Side-chain swaps in an antibody against acylphosphatase

The target is a Bacteroidota acylphosphatase: MIFINFIPDHFTPVRSLEEKKLYKITVKGRVQGVGFRYSTLREARRLGICGFVRNMPDGTVYIEAEASSDVLKEFVKWCENGPGYVSSVNTSVYPPAGYSEFSIKH

The starting antibody Fv, numbered sequentially along each chain, is: VH: QVQLQQSGPRLVRPSQTLSLTCAISGDSVSNIFVEWSWIRQSPSRGLEWLGRTFVGDRPYNEYAVSVKSRITVNPDTSRNQFTLQLNSVTPEDTALYYCARRDPGGPVRGLDYWGQGTLVTVSS VL: QSALTQPASVSGSPGQSITISCTGTSSDIGSSKSVTWYQQHPDKAPKVLLYYVDYRPSGVSSRFSGSKSGNTASLTISGLQAEDQADYHCSSKSISSPRVFGGGTKLTVL

This is the structural model for those sequences.
């Protein structure tokens, strides 16, 4: 990538100011057996989110999602409106874990 | 451009099965980002969501409690369509039936494309 | 009977503002962020007017606005115009169904 003329040292890190976070998300409701994990995979890939989604034994869906904060906020709105019936979405914020893809875990 | 084209009989006798088809162009019934729904409308009950299919690694279906014992929604990937079967109909099932696409991540976050509607009369 | 309650009809004169209510329970309107309003002209399928309570899709006039308080969602149409004469339907998620609708409101522009 080449920047042309009048490039002060402001090549510095406008992009490096794009700070990734890790969201650990628990989705409660009628959310298993309704296609939630598959929809999550496709939405995460559409948004460039890395991490995973998994069904949990207690009937919830658990997601780890890593991206910029703005992207993750849109993703949480999507989760609230995902397949089935979502009664709550609980989110905790962490430093990035370094995911390189998004997958379904079993 | 997504279009939904409905077909099926307009008169069904009581106790028979109502069967409707929704043919899709400009999208795939297997599109994992969307769900394929049936909704009906009558003067007495307004709009009523009946059920939907979502095709992932297999079909995932949900149905309204009011019709759950009588309804089946089936995707057909080879014909790029989905169907409604509603068993044991009564005159109370008389309505204008729509198929529609739901895209929870799309520009309208909801039912964005609808078929033309099929008025089904259940009568002797 | 509808899961969500709307007035059967509302009327107004051109240029006025009107509000259409949609009342449910805590589990369908109160807690829902997915309240959607549909506009339906005669002999046509419904069309999304607002989603997520108050978000307008591209191409929908800013005369349409939405709000929610407690278990009631509201659609407000300001600067009423003749083409606003239509049926209006609210919808939301429900515990028992992925989507429930109100009974619909016929808006008459006088």
């Amino acid at each position: 990538m080449i920047f042309i003329n009048f490039i002060p040292d402001h090549f510095t890190p406008v992009r490096s100011l794009e700070e990734k976070k890790l969201y650990k998300i628990t989705v409660k409701g009628r959310v298993q057996g309704v296609g939630f994990r598959y929809s999550t995979l496709r939405e995460a890939r559409r948004l460039g989110i890395c991490g995973f989604v998994r069904n949990m034994p207690d009937g919830t869906v658990y997601i780890e999602a890593e991206a910029s904060s703005d992207v993750l906020k849109e993703f949480v709105k999507w989760c609230e409106n995902g397949p089935g019936y979502v009664s709550s979405v609980n989110t905790s914020v962490y430093p990035p874990a370094g995911y390189s893809e998004f997958s379904i875990k079993h | 451009q997504v279009q939904l084209q409905q077909s099926g009989p307009r008169l069904v006798r009581p106790s028979q099965t109502l069967s409707l088809t929704c043919a899709i162009s400009g999208d795939s019934v297997s599109n994992i980002f969307v769900e394929w729904s049936w909704i009906r409308q009558s003067p007495s009950r307004g709009l009523e969501w009946l059920g939907r299919t979502f095709v992932g690694d297999r079909p995932y279906n949900e149905y309204a409690v009011s019709v759950k014992s009588r309804i089946t929604v089936n995707p057909d990937t080879s014909r790029n369509q989905f169907t409604l079967q509603l068993n044991s109909v009564t005159p109370e099932d008389t309505a204008l039936y729509y198929c529609a696409r739901r895209d929870p991540g799309g520009p309208v976050r909801g039912l964005d494309y609808w078929g033309q509607g099929t008025l089904v009369t259940v009568s002797s | 009977q509808s899961a969500l309650t709307q007035p059967a009809s509302v009327s107004g004169s051109p240029g006025q503002s009107i509000t259409i209510s949609c009342t449910g329970t805590s589990s369908d309107i109160g807690s829902s962020k997915s309240v959607t309003w549909y506009q339906q002209h005669p002999d046509k399928a419904p069309k999304v007017l607002l989603y997520y309570v108050d978000y307008r899709p591209s191409g929908v006039s800013s005369r349409f606005s939405g709000s929610k308080s407690g278990n009631t969602a509201s659609l407000t149409i300001s600067g009423l115009q003749a083409e606003d004469q239509a049926d209006y339907h609210c919808s939301s998620k429900s515990i028992s169904s992925p989507r429930v609708f109100g009974g619909g409101t016929k808006l008459t522009v006088l």

All structures and binding changes here are computed predictions, not measurements.

The first mutant combines heavy-chain p.Phe33Leu and p.Pro104Ala, and predicted affinity falls sharply. In the starting design, heavy-chain Phe33 lies against target Arg42 and Arg46, while Pro104 grazes target Trp78 and Asn81. Losing an aromatic face or the stiffness of proline could matter, but the mutant cannot be placed reliably on the target.

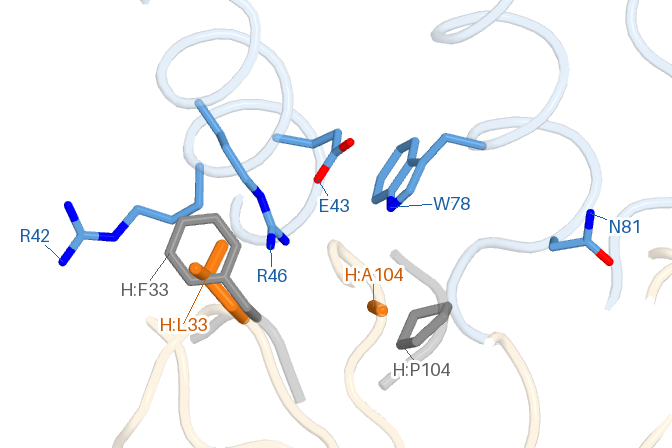
Heavy-chain p.Phe33Leu and p.Pro104Ala are overlaid on the earlier pose, with old side chains gray, new ones orange, and target Arg42, Glu43, Arg46, Trp78 and Asn81 blue. Here and below, any dashes link polar atoms that lie close in one sampled model; the text counts only contacts that most of the models share.

Heavy-chain p.Glu35Met and p.Asp103Leu with light-chain p.Ser94Lys are highly detrimental to predicted binding. Heavy-chain Glu35 only brushes target Pro83, heavy-chain Asp103 has no stable partner, and light-chain Ser94 skims target Arg30 and Tyr85. These sparse contacts do not explain the loss, and no dependable new pose emerges.

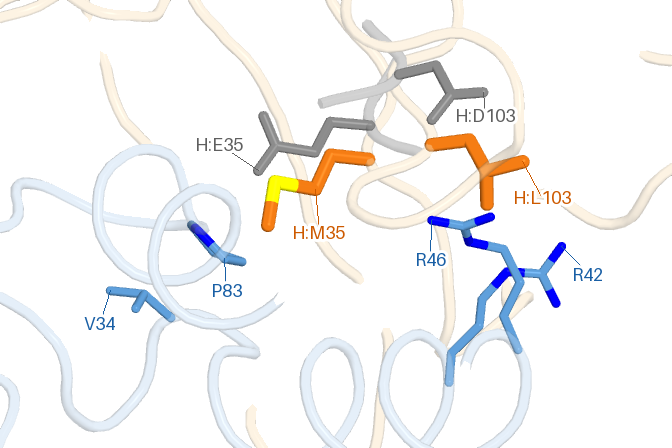
Heavy-chain p.Glu35Met and p.Asp103Leu appear with target Val34, Arg42, Arg46 and Pro83.

With heavy-chain p.Pro104Asn and light-chain p.Ser94Trp, the complex is expected to form far less readily. Both original residues touch the target lightly, and the mutant's placement is uncertain. The proline may help shape its loop, though the bulky tryptophan could equally be responsible.

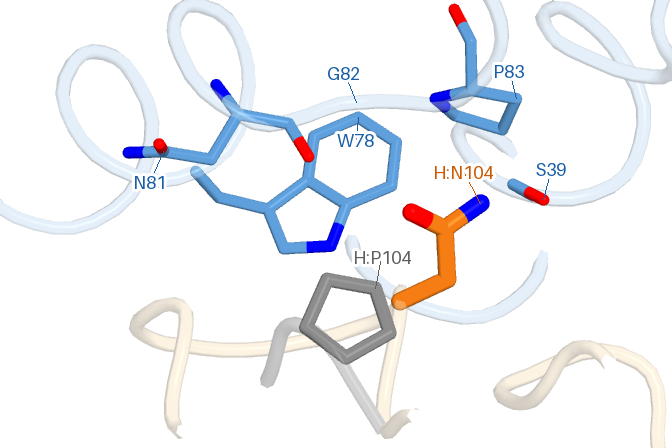
Heavy-chain p.Pro104Asn is overlaid on the earlier pose near target Ser39, Trp78, Asn81, Gly82 and Pro83.

With heavy-chain p.Gly105Glu and light-chain p.Pro98Tyr, modelled association seems to deteriorate severely. The glycine grazes target Arg46 and Trp78, and the proline grazes target Arg30. Both residue types have unusual backbone preferences, so loop shape may suffer, but there is no trustworthy pose to confirm this.

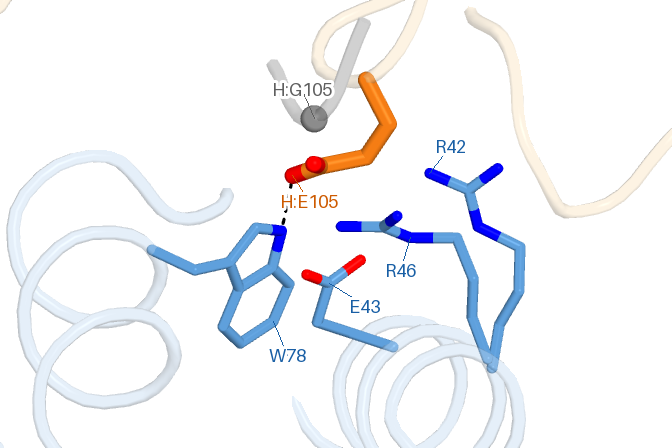
Heavy-chain p.Gly105Glu is shown with target Arg42, Glu43, Arg46 and Trp78.

Following light-chain p.Tyr55Arg, predicted affinity increases. The tyrosine, in CDR-L2, hydrogen-bonds to Lys77 on a target helix, whereas arginine forms a salt bridge with Glu74 on that helix. The new pairing apparently outweighs having a positive charge near target Lys77. This mutant becomes the running best.

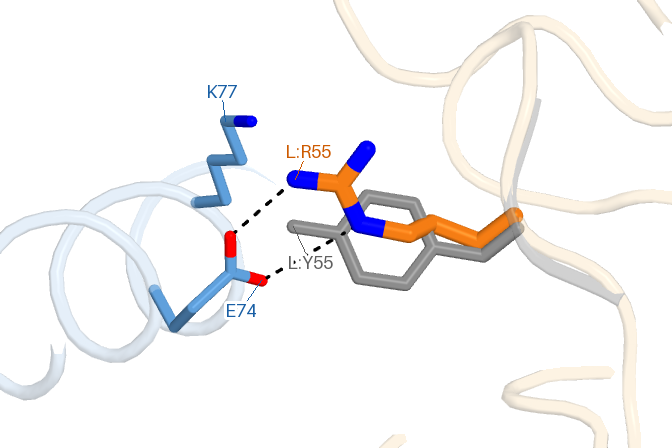
Light-chain p.Tyr55Arg appears beside target Glu74 and Lys77, with the old binder overlaid on the new pose.

Heavy-chain p.Phe54Thr is strongly detrimental to computed binding. The CDR-H2 ring rests on target Val34, while threonine keeps no lasting contact. Heavy-chain Glu35 and Pro104 also lose contacts along target Gly82 to Gly84, although hydrogen bonds appear elsewhere. The position probably needs a side chain large enough to reach the target loop.

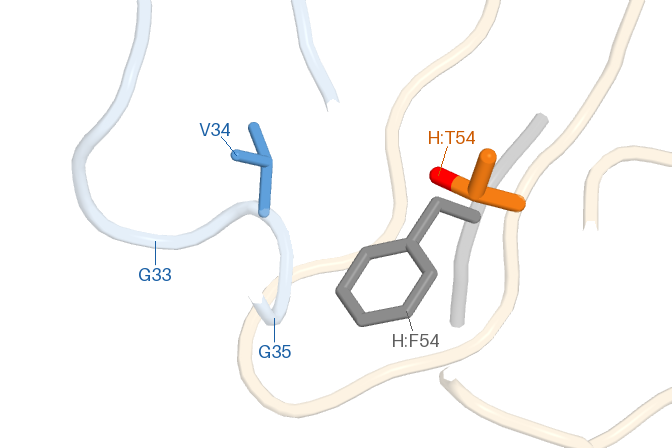
Heavy-chain p.Phe54Thr is shown with target Gly33, Val34 and Gly35.

If the binder takes heavy-chain p.Phe33Asn, p.Pro104Ser and p.Gly105Leu, the complex is predicted to form less readily. Asparagine hydrogen-bonds to target Arg42 but gives up the ring's packing on target Tyr38 and Ser39. Serine trades proline's packing on target Gly82 and Pro83 for a backbone hydrogen bond to target Trp78, and leucine settles against target Arg42, Glu43 and Trp78. The pose shifts, and the salt bridge from heavy-chain Asp103 to target Arg42 is among the further losses. New contacts apparently need not repay those they displace.

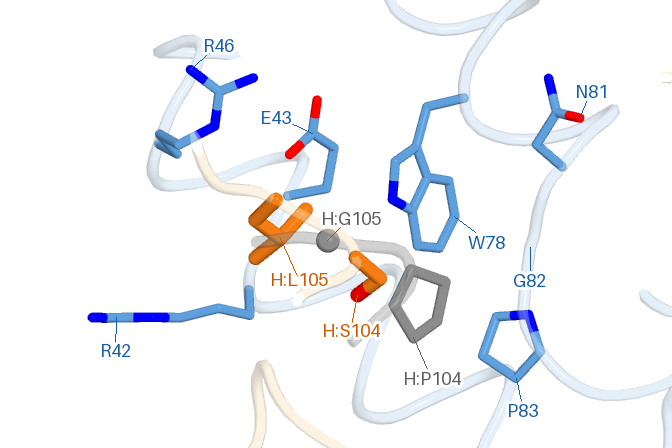
Heavy-chain p.Gly105Leu and p.Pro104Ser appear with target Arg42, Glu43, Arg46, Trp78 and Asn81 to Pro83.

With heavy-chain p.Ile32Leu and p.Tyr60Phe plus light-chain p.Val53Asp, modelled association seems to improve greatly. Heavy-chain Phe60 keeps target Val34 and adds packing on target Arg30. The leucine leaves target Tyr38 to skim Gly35 and Ser39, and light-chain position 53 has no regular partner before or after. Light-chain Ser34 gains a hydrogen bond to target Asn81, while light-chain Lys33 loses its salt bridge to target Glu80. This mixed picture credits no single swap, and all three enter the running best.

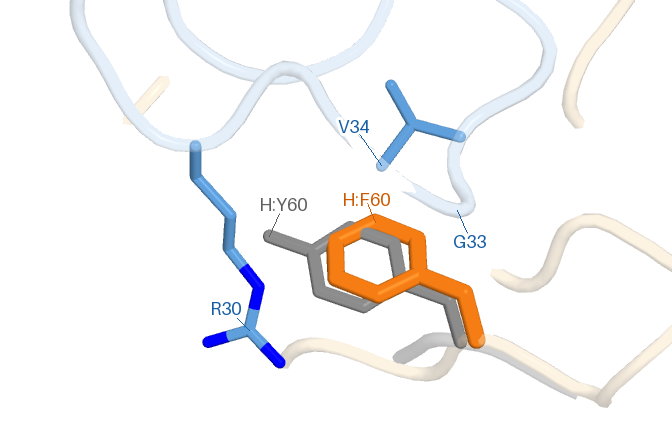
Heavy-chain p.Tyr60Phe is shown with target Arg30, Gly33 and Val34.

After heavy-chain p.Leu32Phe and p.Phe60Tyr, predicted affinity is roughly maintained. The new phenylalanine meets target Tyr38, the tyrosine keeps target Val34 but loses Arg30, and light-chain Asp53 pairs with target Lys77. Gains and losses may cancel, and the running best stands.

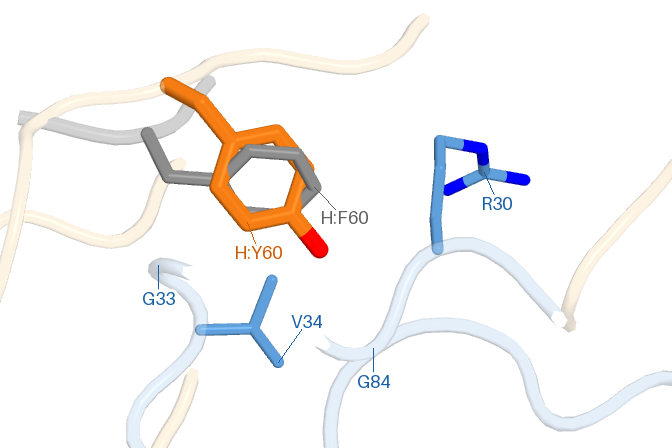
Heavy-chain p.Phe60Tyr appears with target Arg30, Gly33, Val34 and Gly84.

Heavy-chain p.Arg109Ala with light-chain p.Ser94Gly is very detrimental to predicted binding. Alanine removes a salt bridge to target Glu43, along with a possible repulsion from target Arg46. Glycine loses serine's backbone hydrogen bond to target Tyr85, perhaps by loosening CDR-L3. Either swap could account for the drop.

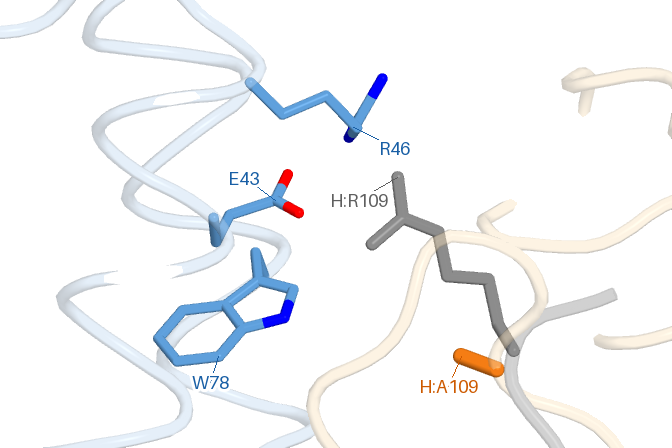
Heavy-chain p.Arg109Ala is shown with target Glu43, Arg46 and Trp78.

Given heavy-chain p.Arg102Ser with light-chain p.Lys93Ile and p.Pro98Val, the complex is expected to form less readily. The arginine's hydrogen bond to the backbone of target Asn81 disappears, as do the lysine's to the backbone of target Glu80 and Val86. Isoleucine still leans on target Tyr85, while valine loses proline's faint touch there. Long, positive donors suit exposed backbone carbonyls, which plausibly explains the cost.

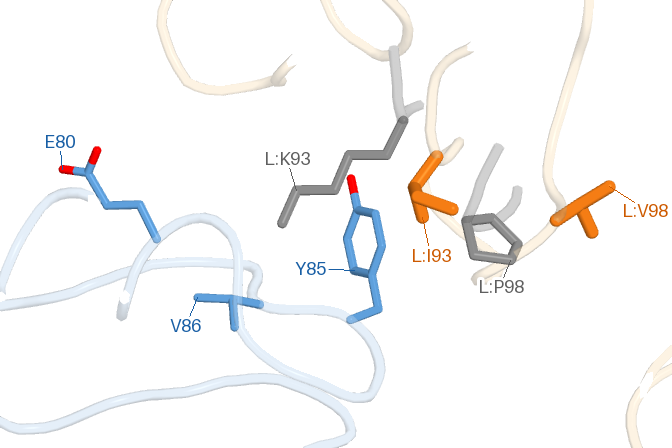
Light-chain p.Lys93Ile and p.Pro98Val appear with target Glu80, Tyr85 and Val86.

With heavy-chain p.Leu32Trp and p.Arg109Leu plus light-chain p.Ser97Met, computed association seems to deteriorate sharply. Leucine cannot reproduce arginine's salt bridge to target Glu43, and the other swaps add bulk where contact is slight. Without a reliable pose, the cause stays open.

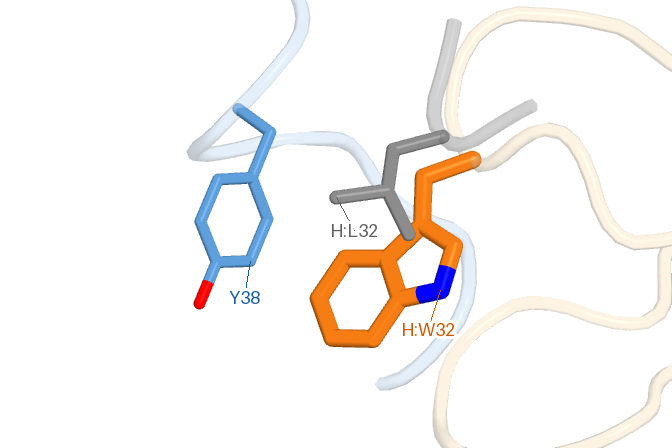
Heavy-chain p.Leu32Trp is shown with target Tyr38.

Following light-chain p.Lys33Phe and p.Ser96Glu, predicted affinity rises. Like the lysine, phenylalanine only brushes target Tyr85, Val86 and Ser87, and neither serine nor glutamate holds a target contact. The local contacts therefore do not explain the gain, although heavy-chain Arg102 adds a hydrogen bond to the backbone of target Gly82. Both swaps join the running best.

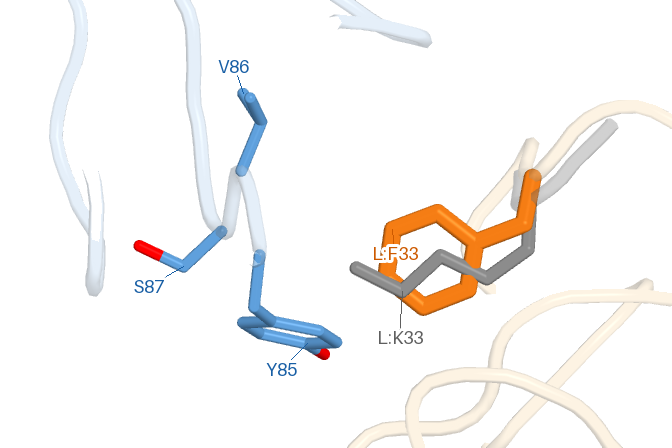
Light-chain p.Lys33Phe appears with target Tyr85, Val86 and Ser87.

Heavy-chain p.Phe33Asn with light-chain p.Arg55His and p.Ser97Lys is highly detrimental to modelled binding. Asparagine retains target Arg42 but loses Tyr38 and Ser39. Histidine replaces the salt bridge to target Glu74 with a hydrogen bond and packing, while lysine, like serine, grazes target Tyr85. Heavy-chain Arg102 also releases target Gly82. Every mutant lacking heavy-chain Phe33 fares worse, suggesting that the ring matters, though it is never swapped alone.

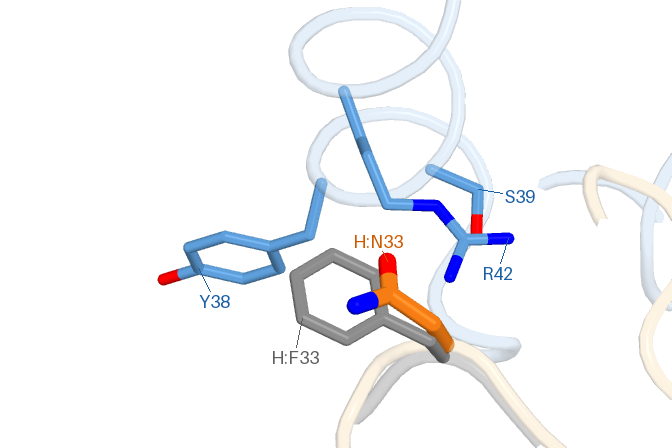
Heavy-chain p.Phe33Asn is shown with target Tyr38, Ser39 and Arg42.

After heavy-chain p.Leu32Ile and p.Glu35Gln with light-chain p.Ser31Gly, predicted affinity stays about level. Isoleucine rests on target Tyr38, as leucine now does in the running best. Glutamine loses glutamate's hydrogen bond to the backbone of target Gly84, which thus looks dispensable here, and light-chain position 31 stays clear of the target. The swaps are not kept.

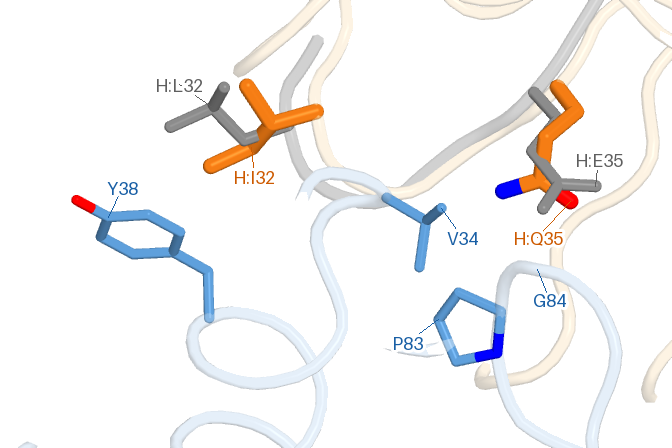
Heavy-chain p.Leu32Ile and p.Glu35Gln appear with target Val34, Tyr38, Pro83 and Gly84.

Heavy-chain p.Phe54Arg and p.Phe60Tyr are together about neutral for predicted binding. Arginine covers less of target Gly33 to Gly35 than the ring does, but lies against Val34 and hydrogen-bonds to its backbone. Its length may supply the reach that threonine lacks. Tyrosine keeps target Arg30 and Val34, and heavy-chain Glu62 gains a salt bridge to that arginine. The running best is unchanged.

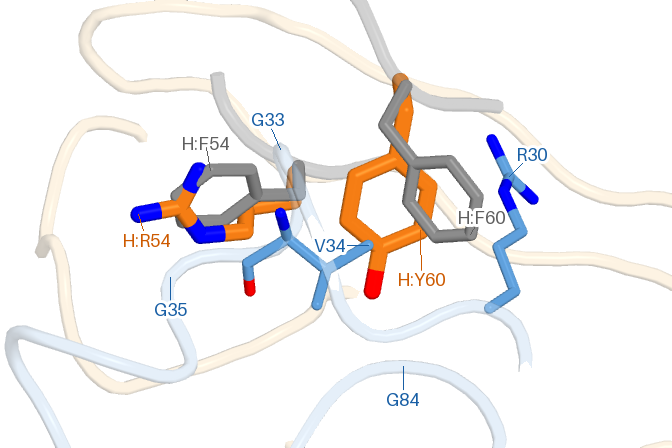
Heavy-chain p.Phe60Tyr and p.Phe54Arg are shown with target Arg30, Gly33 to Gly35 and Gly84.

With heavy-chain p.Gly106Asp and p.Arg109Glu, the complex is expected to form about as readily. Aspartate, like glycine, skims target Arg42. Glutamate gives up the salt bridge to target Glu43 and rests on target Asn81. That bridge therefore seems inessential, and its loss alone is unlikely to explain the alanine and leucine mutants at this position. Neither swap is carried forward.

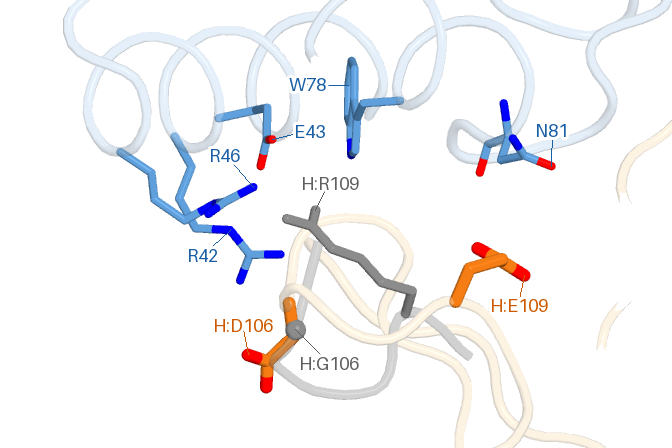
Heavy-chain p.Arg109Glu and p.Gly106Asp appear with target Arg42, Glu43, Arg46, Trp78 and Asn81.

With heavy-chain p.Phe54Trp, modelled association seems to hold. Tryptophan covers target Gly33 to Gly35 as phenylalanine does and extends to target Tyr38, while heavy-chain Glu62 pairs with target Arg30. Once the loop is reached, more bulk apparently adds little, and phenylalanine stays.

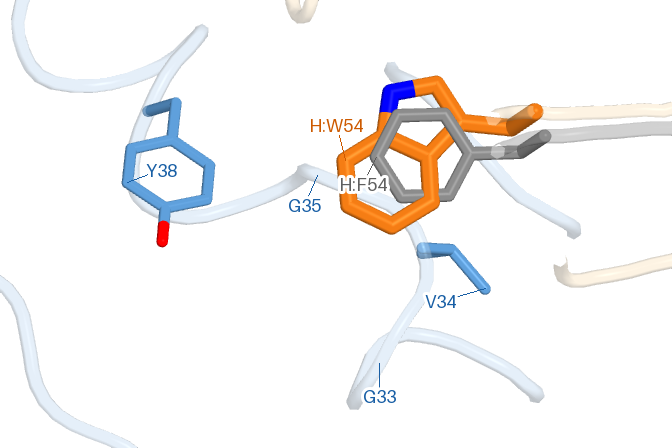
Heavy-chain p.Phe54Trp is shown with target Gly33, Val34, Gly35 and Tyr38.

The best design overall carries heavy-chain p.Ile32Leu and p.Tyr60Phe with light-chain p.Lys33Phe, p.Val53Asp, p.Tyr55Arg and p.Ser96Glu. Its interface is modelled with confidence, and its predicted binding is far better than the starting design's.

Its sequence is: VH: QVQLQQSGPRLVRPSQTLSLTCAISGDSVSNLFVEWSWIRQSPSRGLEWLGRTFVGDRPFNEYAVSVKSRITVNPDTSRNQFTLQLNSVTPEDTALYYCARRDPGGPVRGLDYWGQGTLVTVSS VL: QSALTQPASVSGSPGQSITISCTGTSSDIGSSFSVTWYQQHPDKAPKVLLYYDDRRPSGVSSRFSGSKSGNTASLTISGLQAEDQADYHCSSKSIESPRVFGGGTKLTVL

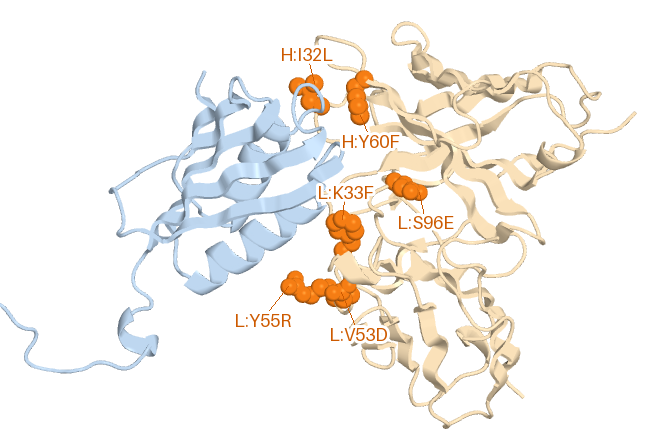
The final complex shows the target in pale blue and the binder in pale orange, with side chains that differ from the start as orange spheres.

Against this target, the predictions favor a large side chain at heavy-chain position 54 to reach target Val34, with an aromatic ring at heavy-chain 60 against target Arg30 and Val34. They favor keeping heavy-chain Phe33 over target Tyr38, Ser39 and Arg42, beside leucine, isoleucine or phenylalanine at heavy-chain 32. Among polar contacts, the clearest preference is light-chain Arg55 opposite target Glu74. Combined swaps also support heavy-chain Arg102 and light-chain Lys93 as donors to the target backbone between Glu80 and Val86.

The predictions disfavor a short side chain at heavy-chain 54. Less certainly, since the swaps come in groups, they disfavor replacing heavy-chain Pro104 and Gly105 or light-chain Ser94 and Pro98, and placing alanine or leucine at heavy-chain 109, where either charge appears tolerable.